# Designing a minibinder against a DUF4263 domain-containing protein

The target was a DUF4263 domain-containing protein from a Chloroflexota bacterium.

Target sequence: MATHPSMNDFFQQLDKWRHFPAFPLEARSEVFFALFLPTVLEAHFKIGIKPQIIPQFPLKQESEGEEEDYNLFDKVDFFALSNNDECAFLIELKTDMKSRRSDQDDYLTNAIGKGMCRILHDFKEMSKSKNDKRARQKYFHMAHALSEFGLIGLPSNLKDTMYAAHSQGVYELIDDICILRSPELKVVYVQPYQSDEDKCGDKRFSYIYFDEFADIVESQGDMGGLFAGYLRKWIEDPAKSPPR

Starting minibinder: RRRDDDDDDDDRRFRRSYLFFRFLPFLFEKSGGKRPSKLSDEDLEEALRLYFTFEENPVDDDEDLDDAFERFARR

In silico complex, binder last:
């Protein structure tokens, strides 16, 4: 019915608000990137991509004291896997080039150096360090997704234990998680455009710019056409004056 | 140096990311195990409105997040 706001009205508000100080366009638009990300990765890399992705994937931080602290992590916006299980992707989304930070480049470079086996080991240890029920629920869903990918094997009743037992039973089940695969790891930035620093930066990163993203998704239904149009607008720096 | 685990904003961020984890499988179920982009525009709009409605509504600190999501996902 025509009595409620259209998705075009929603995107018009995001496009207006992105010019406001501290507006979190990245967080508010992240779900739209997630909807099309498997299709865009497939087109860019010319490899089949599994339709499910994992948002907010944790990478363990390296502590300054060299002691392992599995409570400190960085979040990567998305994790994806190729259909043939050979390539895993860590994807960072930027909707404002000023939000690009060198410390993000550092932990993504470190992730490539560690490799997927160590990252899955770290995930397992990070899961054991979660004393908060809500954090454990997040790690349970992440573990289930990794198991659906065939990267880890889970004990059969992990969900019930994550809800019922506070600490002791959970540790025992988490220790039973086994690592099954270690695909090659790639890092992808999804961002508005190429910066000068990207030209001189780490060549192990791949880039998908908003113009390419838009070109791929504009044929993906009415939602894809709508999102593509706004992606092209969002190439411009949000610090500019709002459009009239 | 602190990344994510420091205060109420960090807890709110955990809650939002957990909802996102639950929302993507919900979309895959609605699409019959295909990519969410296969949903009709009407189904996508309904699902996205659910997502943003839940994101904007408070959840008690002691509430089970799976129960909270199921409450909003069921009509």
């Amino acid at each position: 019915m025509a009595t409620h706001p259209s998705m075009n009205d929603f995107f018009q508000q995001l496009d207006k608000w992105r010019h406001f100080p501290a507006f979190p366009l990245e967080a508010r638009s992240e779900v739209f990137f997630a909807l099309f990300l498997p299709t865009v990765l497939e087109a860019h890399f010319k490899i089949g991509i599994k339709p499910q992705i994992i948002p907010q994937f944790p990478l363990k931080q390296e502590s300054e004291g060299e002691e392992e602290d599995y409570n400190l992590f960085d979040k990567v916006d998305f994790f994806a896997l190729s259909n043939n299980d050979e390539c895993a992707f860590l994807i960072e989304l930027k909707t404002d080039m000023k939000s690009r930070r060198s410390d993000q480049d550092d932990y993504l470079t470190n992730a490539i150096g560690k490799g997927m086996c160590r990252i899955l080991h770290d995930f397992k240890e990070m899961s054991k360090s979660k004393n908060d029920k809500r954090a454990r629920q997040k790690y349970f869903h992440m573990a289930h997704a990794l198991s659906e990918f065939g990267l880890i094997g889970l004990p059969s009743n992990l969900k019930d234990t994550m809800y019922a037992a506070h600490s002791q039973g959970v540790y025992e089940l988490i220790d039973d998680i086994c690592i099954l695969r270690s695909p090659e790891l790639k890092v992808v930035y999804v961002q508005p455009y190429q910066s000068d620093e990207d030209k001189c930066g780490d060549k192990r990163f791949s880039y998908i710019y908003f113009d390419e993203f838009a070109d791929i998704v504009e044929s993906q239904g009415d939602m894809g056409g709508l999102f593509a149009g706004y992606l092209r607008k969002w190439i411009e720096d949000p610090a500019k004056s709002p459009p009239r | 140096r602190r990344r994510d685990d420091d205060d109420d904003d960090d807890d709110r961020r955990f809650r939002r990311s957990y909802l996102f984890f639950r929302f993507l499988p919900f979309l895959f179920e609605k699409s019959g195990g295909k990519r969410p982009s296969k949903l009709s525009d009407e189904d996508l709009e309904e699902a996205l409105r659910l997502y943003f409605t839940f994101e904007e509504n408070p959840v008690d600190d002691d509430e089970d997040l799976d129960d909270a999501f199921e409450r909003f996902a069921r009509r």

All structures and effects on binding came from prediction, so they are plausible estimates rather than measurements.

## The first helix and its aromatic face

The mutation Y18K, in the binder's first helix, was disfavored by the calculation. Tyr18 had rested against the target's Gln137, Lys138 and His141, hydrogen bonding to the histidine, whereas lysine found no lasting partner. Losing the broad ring, and placing a positive charge near the target's Lys138, probably both contributed.

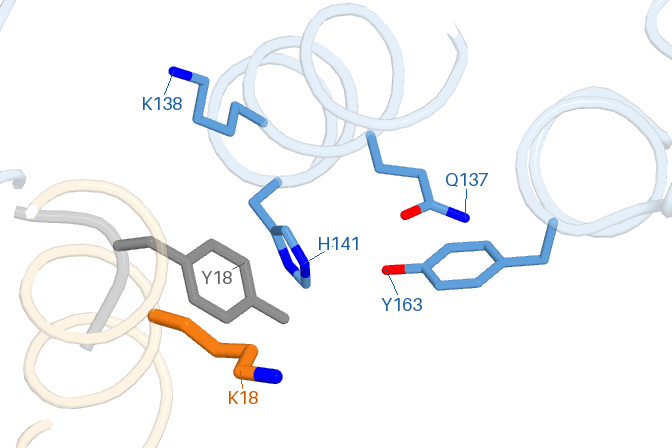
Y18K near the target's Gln137, Lys138 and His141, with the old side chain gray, the new one orange and target residues blue. Throughout, dashed lines are the polar contacts of just the one model drawn; the description keeps to bonds found in a majority of the models.

For F21Y, one turn along, the predicted effect was neutral. Phe21 had reached the target's Ile54, Pro55, Gln56, Lys138 and Met142, and of these tyrosine kept only Lys138. The contacts did not explain why so much packing could be lost without a penalty.

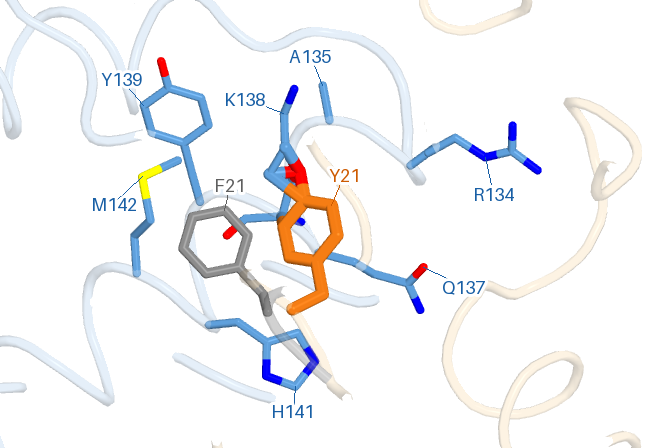
F21Y beside the target's Lys138, His141 and Met142.

L27Q, in the same helix, had a strongly negative predicted effect. Leu27 had only grazed the target's Leu35, yet the mutant could not be placed on the target with confidence. The leucine may have supported the binder's own hydrophobic core, a role that polar glutamine would fill poorly.

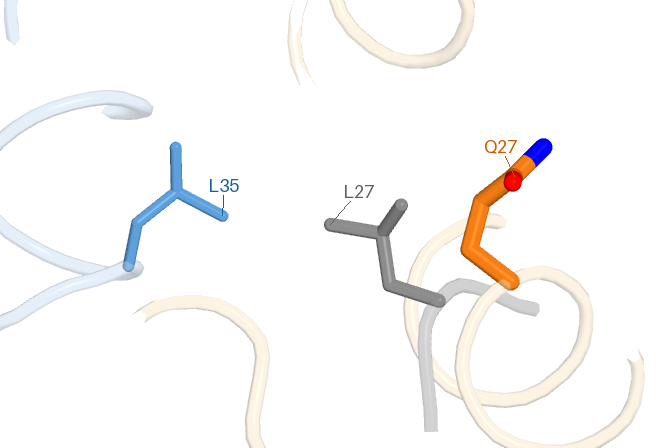
L27Q, overlaid on the current lead's pose, near the target's Leu35.

The calculation was indifferent to R13D. Neither arginine nor aspartate made a persistent target contact from this spot in the first helix, which probably explained why even a charge reversal was tolerated.

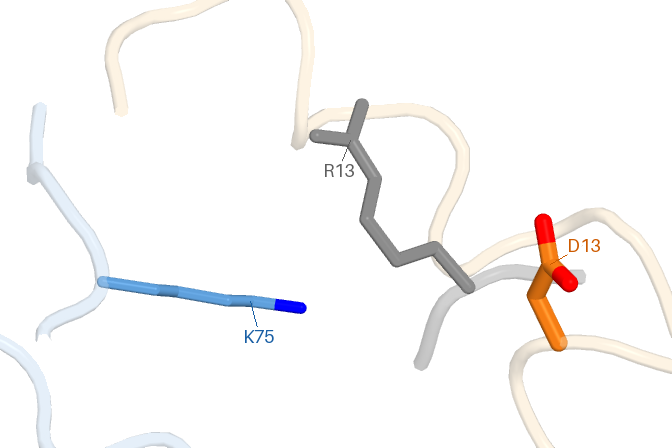
R13D with the target's Lys75 nearby.

## The connecting loop and the contacts around target His141

A mutant combining S37W and D66L was strongly disfavored. Ser37, in the loop after the binder's first helix, had lain against the target's Phe36, while Asp66, in the third helix, had hydrogen bonded to the target's His141. No reliable binding arrangement emerged for the mutant. Crowding by tryptophan or loss of the hydrogen bond could have been responsible, but the two could not be separated.

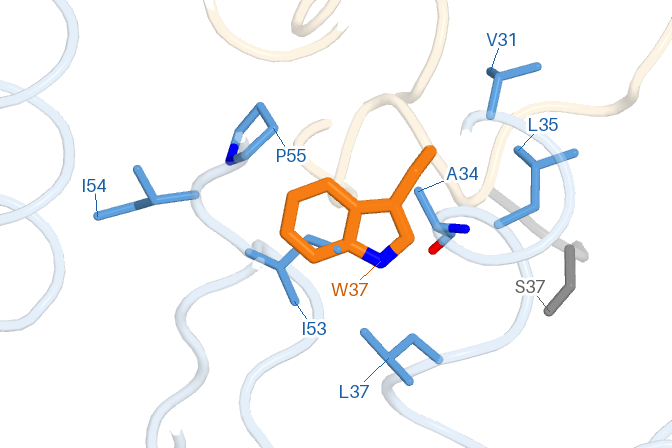
S37W, overlaid on the current lead's pose, with the target's Ala34, Leu35 and Pro55.

The predicted effect of R22N was negative. Arg22, in the first helix, had leaned on the target's His141, and with asparagine the binder's placement became uncertain. The shorter side chain may have been unable to span the distance to the histidine.

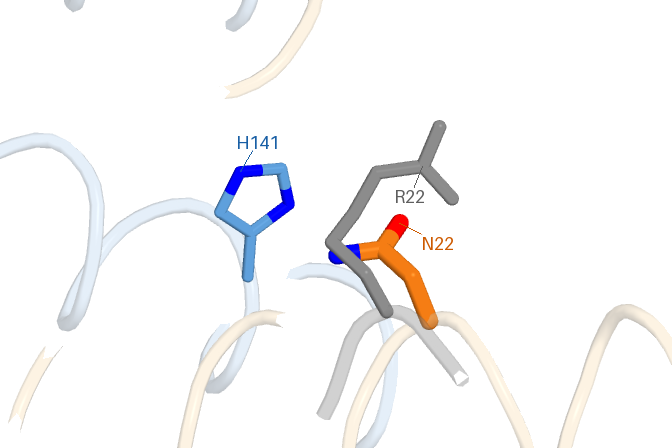
R22N next to the target's His141.

L65I, in the third helix, left the prediction essentially unchanged. Leu65 had packed against the target's Arg134, whereas isoleucine only brushed Arg134 and Gln137. A salt bridge also appeared between the binder's Asp7 and the target's Lys138. Either it compensated, or the leucine contact had mattered little.

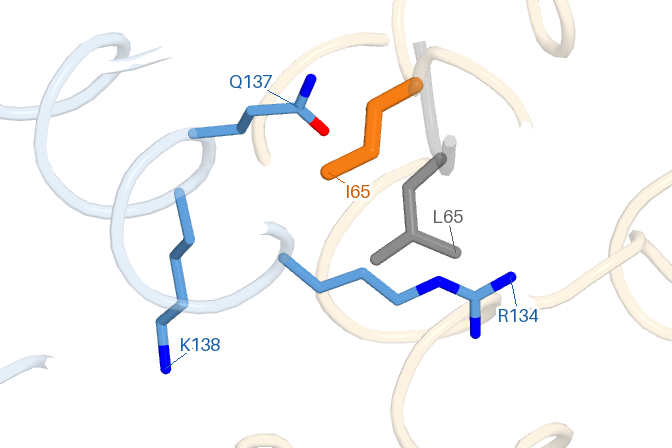
L65I near the target's Arg134, Gln137 and Lys138.

## The first helix against the target's loops

L24M was neither favored nor disfavored. Methionine covered the same target residues as Leu24 had, namely Ala34, Ile53 and Pro55. This nonpolar patch appeared to accept either a branched or a flexible hydrophobic side chain of similar size.

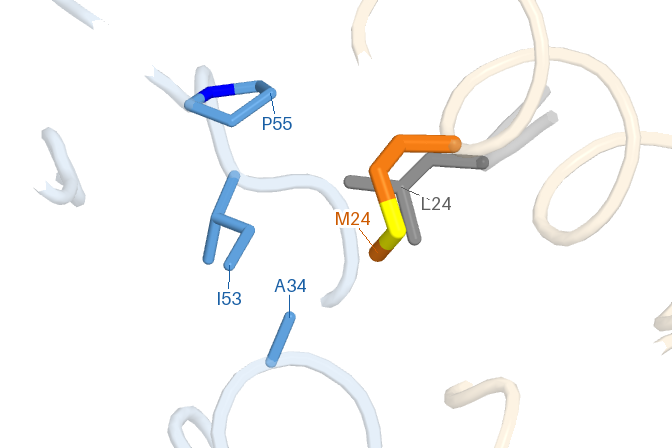
L24M against the target's Ala34, Ile53 and Pro55.

The neighboring mutation P25Q was favored by the calculation, and the mutant became the current lead. Pro25 had made only glancing contact with the target's Gln52, and glutamine lightly touched both Gln52 and His141. The binder's Phe14 also gained packing against the target's Ala135. Because proline lacks the backbone NH needed for helical hydrogen bonding, the benefit may have come more from a better-formed helix than from these light contacts.

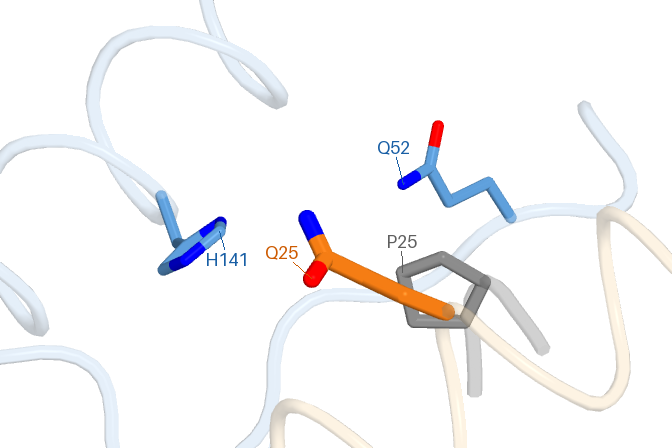
P25Q near the target's Gln52 and His141.

On that background, S17E had a positive predicted effect and was carried forward. Ser17 had hydrogen bonded to the target's Lys138. The longer, negatively charged glutamate formed salt bridges with both Lys75 and Lys138 of the target and packed against Gln56 and Lys75. This charge pairing seemed to outweigh the contacts lost by the binder's Asp64 and Leu65 in the third helix.

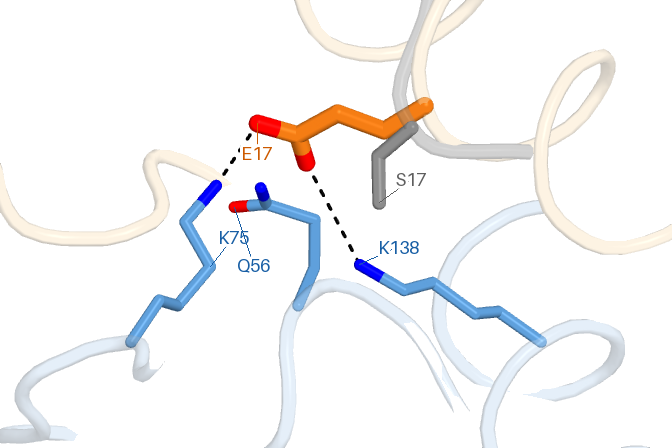
S17E among the target's Gln56, Lys75 and Lys138.

## The hydrophobic contacts of the first and second helices

F21L and L48F, introduced together, were favored, and both entered the current lead. In the first helix, Leu21 kept the phenylalanine's contacts with the target's Pro55, His141 and Met142 but gave up Ile54. In the second, Phe48 met the same target residues as leucine had: Val31, Phe32, Leu35 and Met223. The larger ring may have filled that hydrophobic surface more fully, although this mutant alone could not apportion the credit.

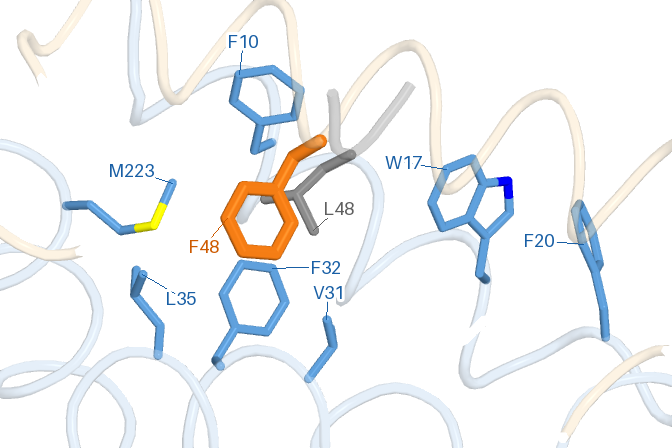
L48F with the target's Val31, Phe32, Leu35 and Met223.

F28V, in the first helix, made no appreciable difference to the prediction, and the current lead kept Phe28. Valine still packed against the target's Pro51 and Gln52, suggesting that a ring was not essential there. The binder's Arg35 lost its hydrogen bonds to the target's Thr39 and Ile49 backbone, and its packing on Pro51, without evident cost.

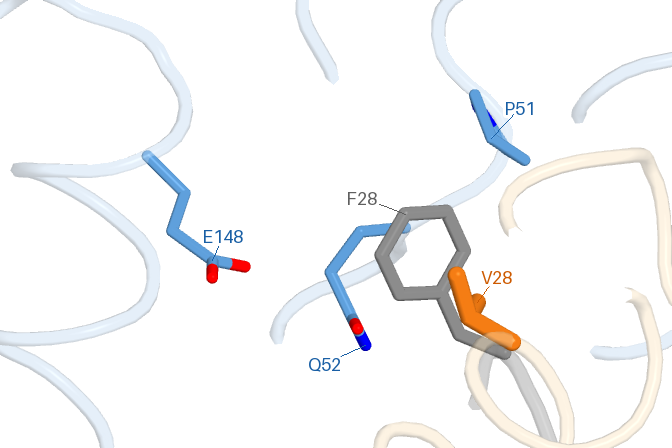
F28V beside the target's Pro51 and Gln52.

The reversion F48L was disfavored by the calculation. Leucine retained contact with the target's Val31, Phe32 and Met223 but no longer reached Leu35, and the binder's Tyr18 lost its packing against the target's Gln137. Since Leu21 remained in place, this mutant isolated position 48 and showed that phenylalanine was preferred on this background, plausibly for its greater nonpolar area. Whether F21L helped in itself remained open.

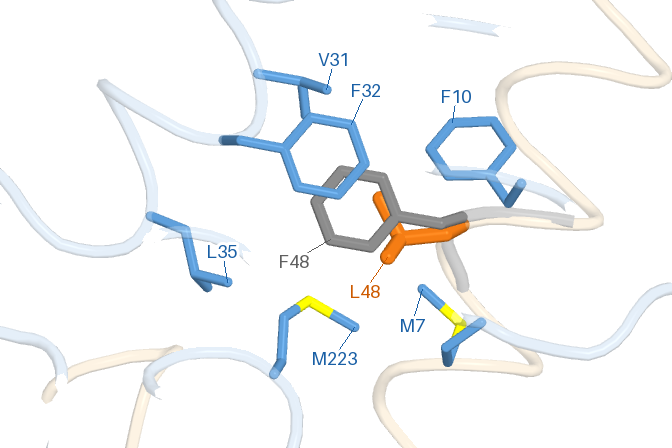
F48L with the target's Val31, Phe32, Leu35 and Met223.

## The second helix and the loop before it

For E46V, the predicted effect was strongly negative. Neither residue maintained a contact with the target, yet the binder shifted, and its Arg15 and Tyr18 lost packing against the target's Arg134, Gln137 and Lys138. Valine, which branches at its beta carbon, suits helices less well than glutamate, so a disturbance of the second helix may have spread across the interface.

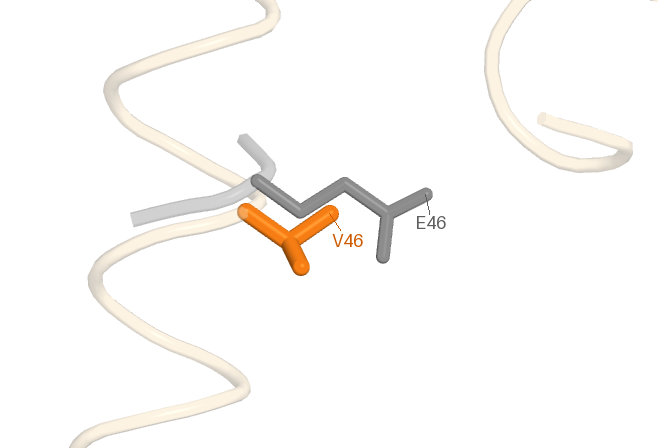
E46V, with no target residue close enough to be drawn.

The pair S37A and E55Y came out about level with the current lead and was not adopted. Alanine preserved the serine's packing against the target's Leu35 and Phe36. Tyr55, in the second helix, still lay against the target's Arg28 but could not form the glutamate's salt bridge. Aromatic packing may have substituted for the charge pair, or the two mutations may have offset each other.

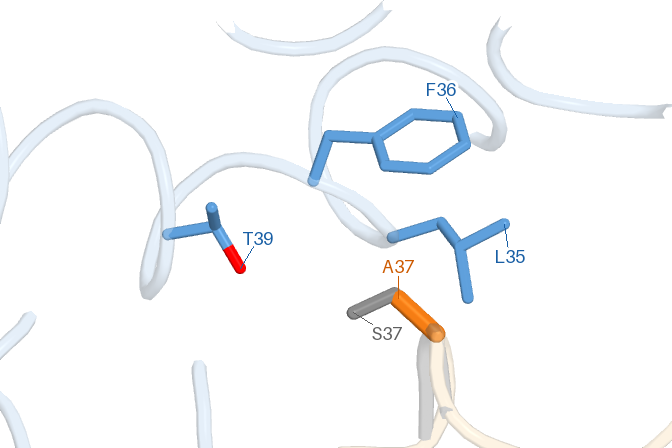
S37A near the target's Leu35, Phe36 and Thr39.

Combining S37A with R49Q gave a negative predicted effect. Ala37 again kept its contacts with the target's Leu35 and Phe36. In the second helix, Arg49 had skimmed the target's Pro5 and Phe10, whereas glutamine engaged neither, and the binder's Tyr18 lost packing against the target's Gln137 and His141. The tolerance of alanine in the previous mutant cast suspicion on R49Q, but neither mutation was tested alone.

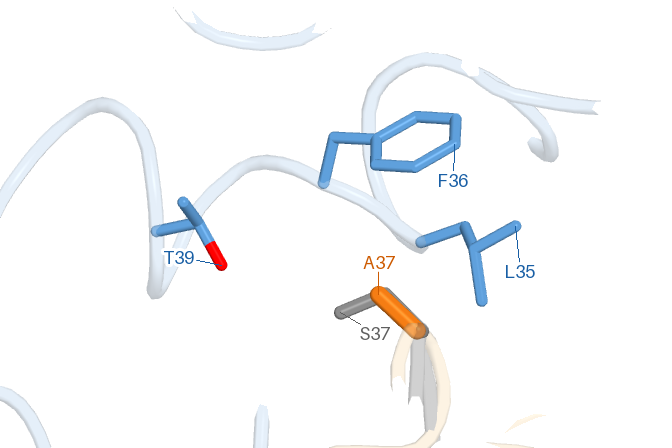
S37A with the target's Leu35, Phe36 and Thr39, in the mutant also carrying R49Q.

R13W together with S37H was strongly disfavored by the calculation. Arg13 had been in marginal contact with the target's Lys75, and tryptophan found no stable partner. His37 kept the target's Leu35 and Phe36, reached Gln220 and hydrogen bonded to Thr39. However, the binder's Asp41 lost a hydrogen bond to the backbone of the target's Asp222, and its Asp62 lost a salt bridge to the target's Arg134. A bulky residue at position 37 may have displaced nearby contacts, although a cost from Trp13 could not be excluded.

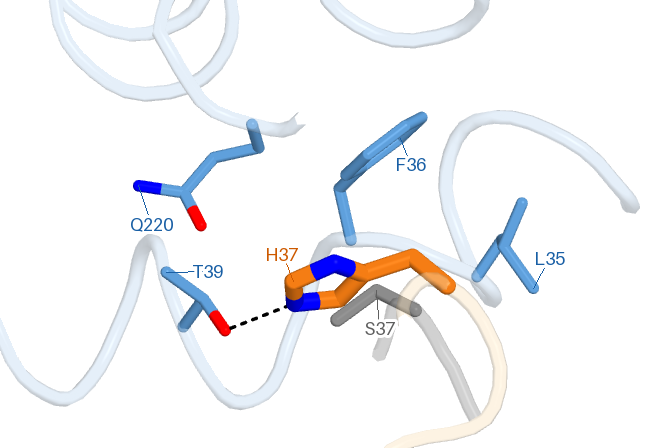
S37H among the target's Leu35, Phe36, Thr39 and Gln220.

## The resulting design and the target's preferences

The best design carried S17E, F21L, P25Q and L48F. It was strongly favored over the starting binder, and its interface was predicted with confidence. In this model, the binder's Gln25 hydrogen bonded to the backbone of the target's His141.

Best design: RRRDDDDDDDDRRFRREYLFLRFLQFLFEKSGGKRPSKLSDEDLEEAFRLYFTFEENPVDDDEDLDDAFERFARR

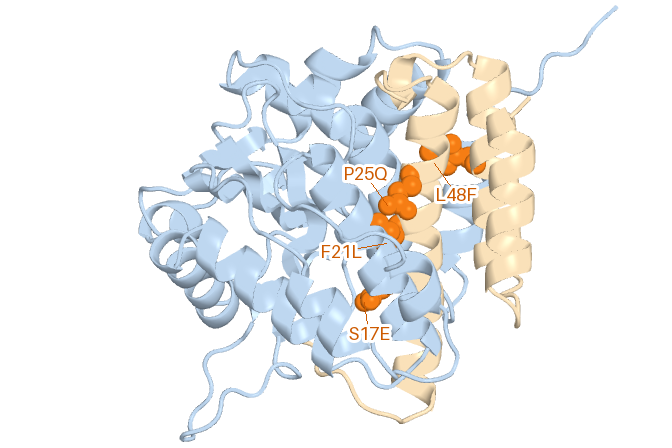
The whole complex, with the target pale blue, the binder pale orange and side chains that differ from the start shown as orange spheres.

The predictions favored a hydrophobic center built from the binder's first two helices. The binder's Phe20, Leu21 and Leu24 covered the target surface around Ala34, Pro55 and Met142, while its Phe48 and Phe52 covered the region around the target's Val31 and Phe32. Phenylalanine was preferred to leucine at binder position 48. Other positions were more permissive: 24 accepted methionine, 28 accepted valine, and 21 accommodated phenylalanine, tyrosine or leucine.

Around that center, the calculation favored glutamate at binder position 17, pairing with the target's Lys75 and Lys138. Near the target's His141, it preferred tyrosine to lysine at position 18, arginine to asparagine at 22, and glutamine to proline at 25. Acidic binder residues also paired with the target's Arg28 and Arg134, though their individual value was not established.

The predictions argued against glutamine in place of the binder's Leu27 and valine in place of its Glu46, even though those positions had little or no target contact. With less certainty, because the evidence came from paired mutations, they favored retaining Arg49 and keeping position 37 small, avoiding tryptophan or histidine there.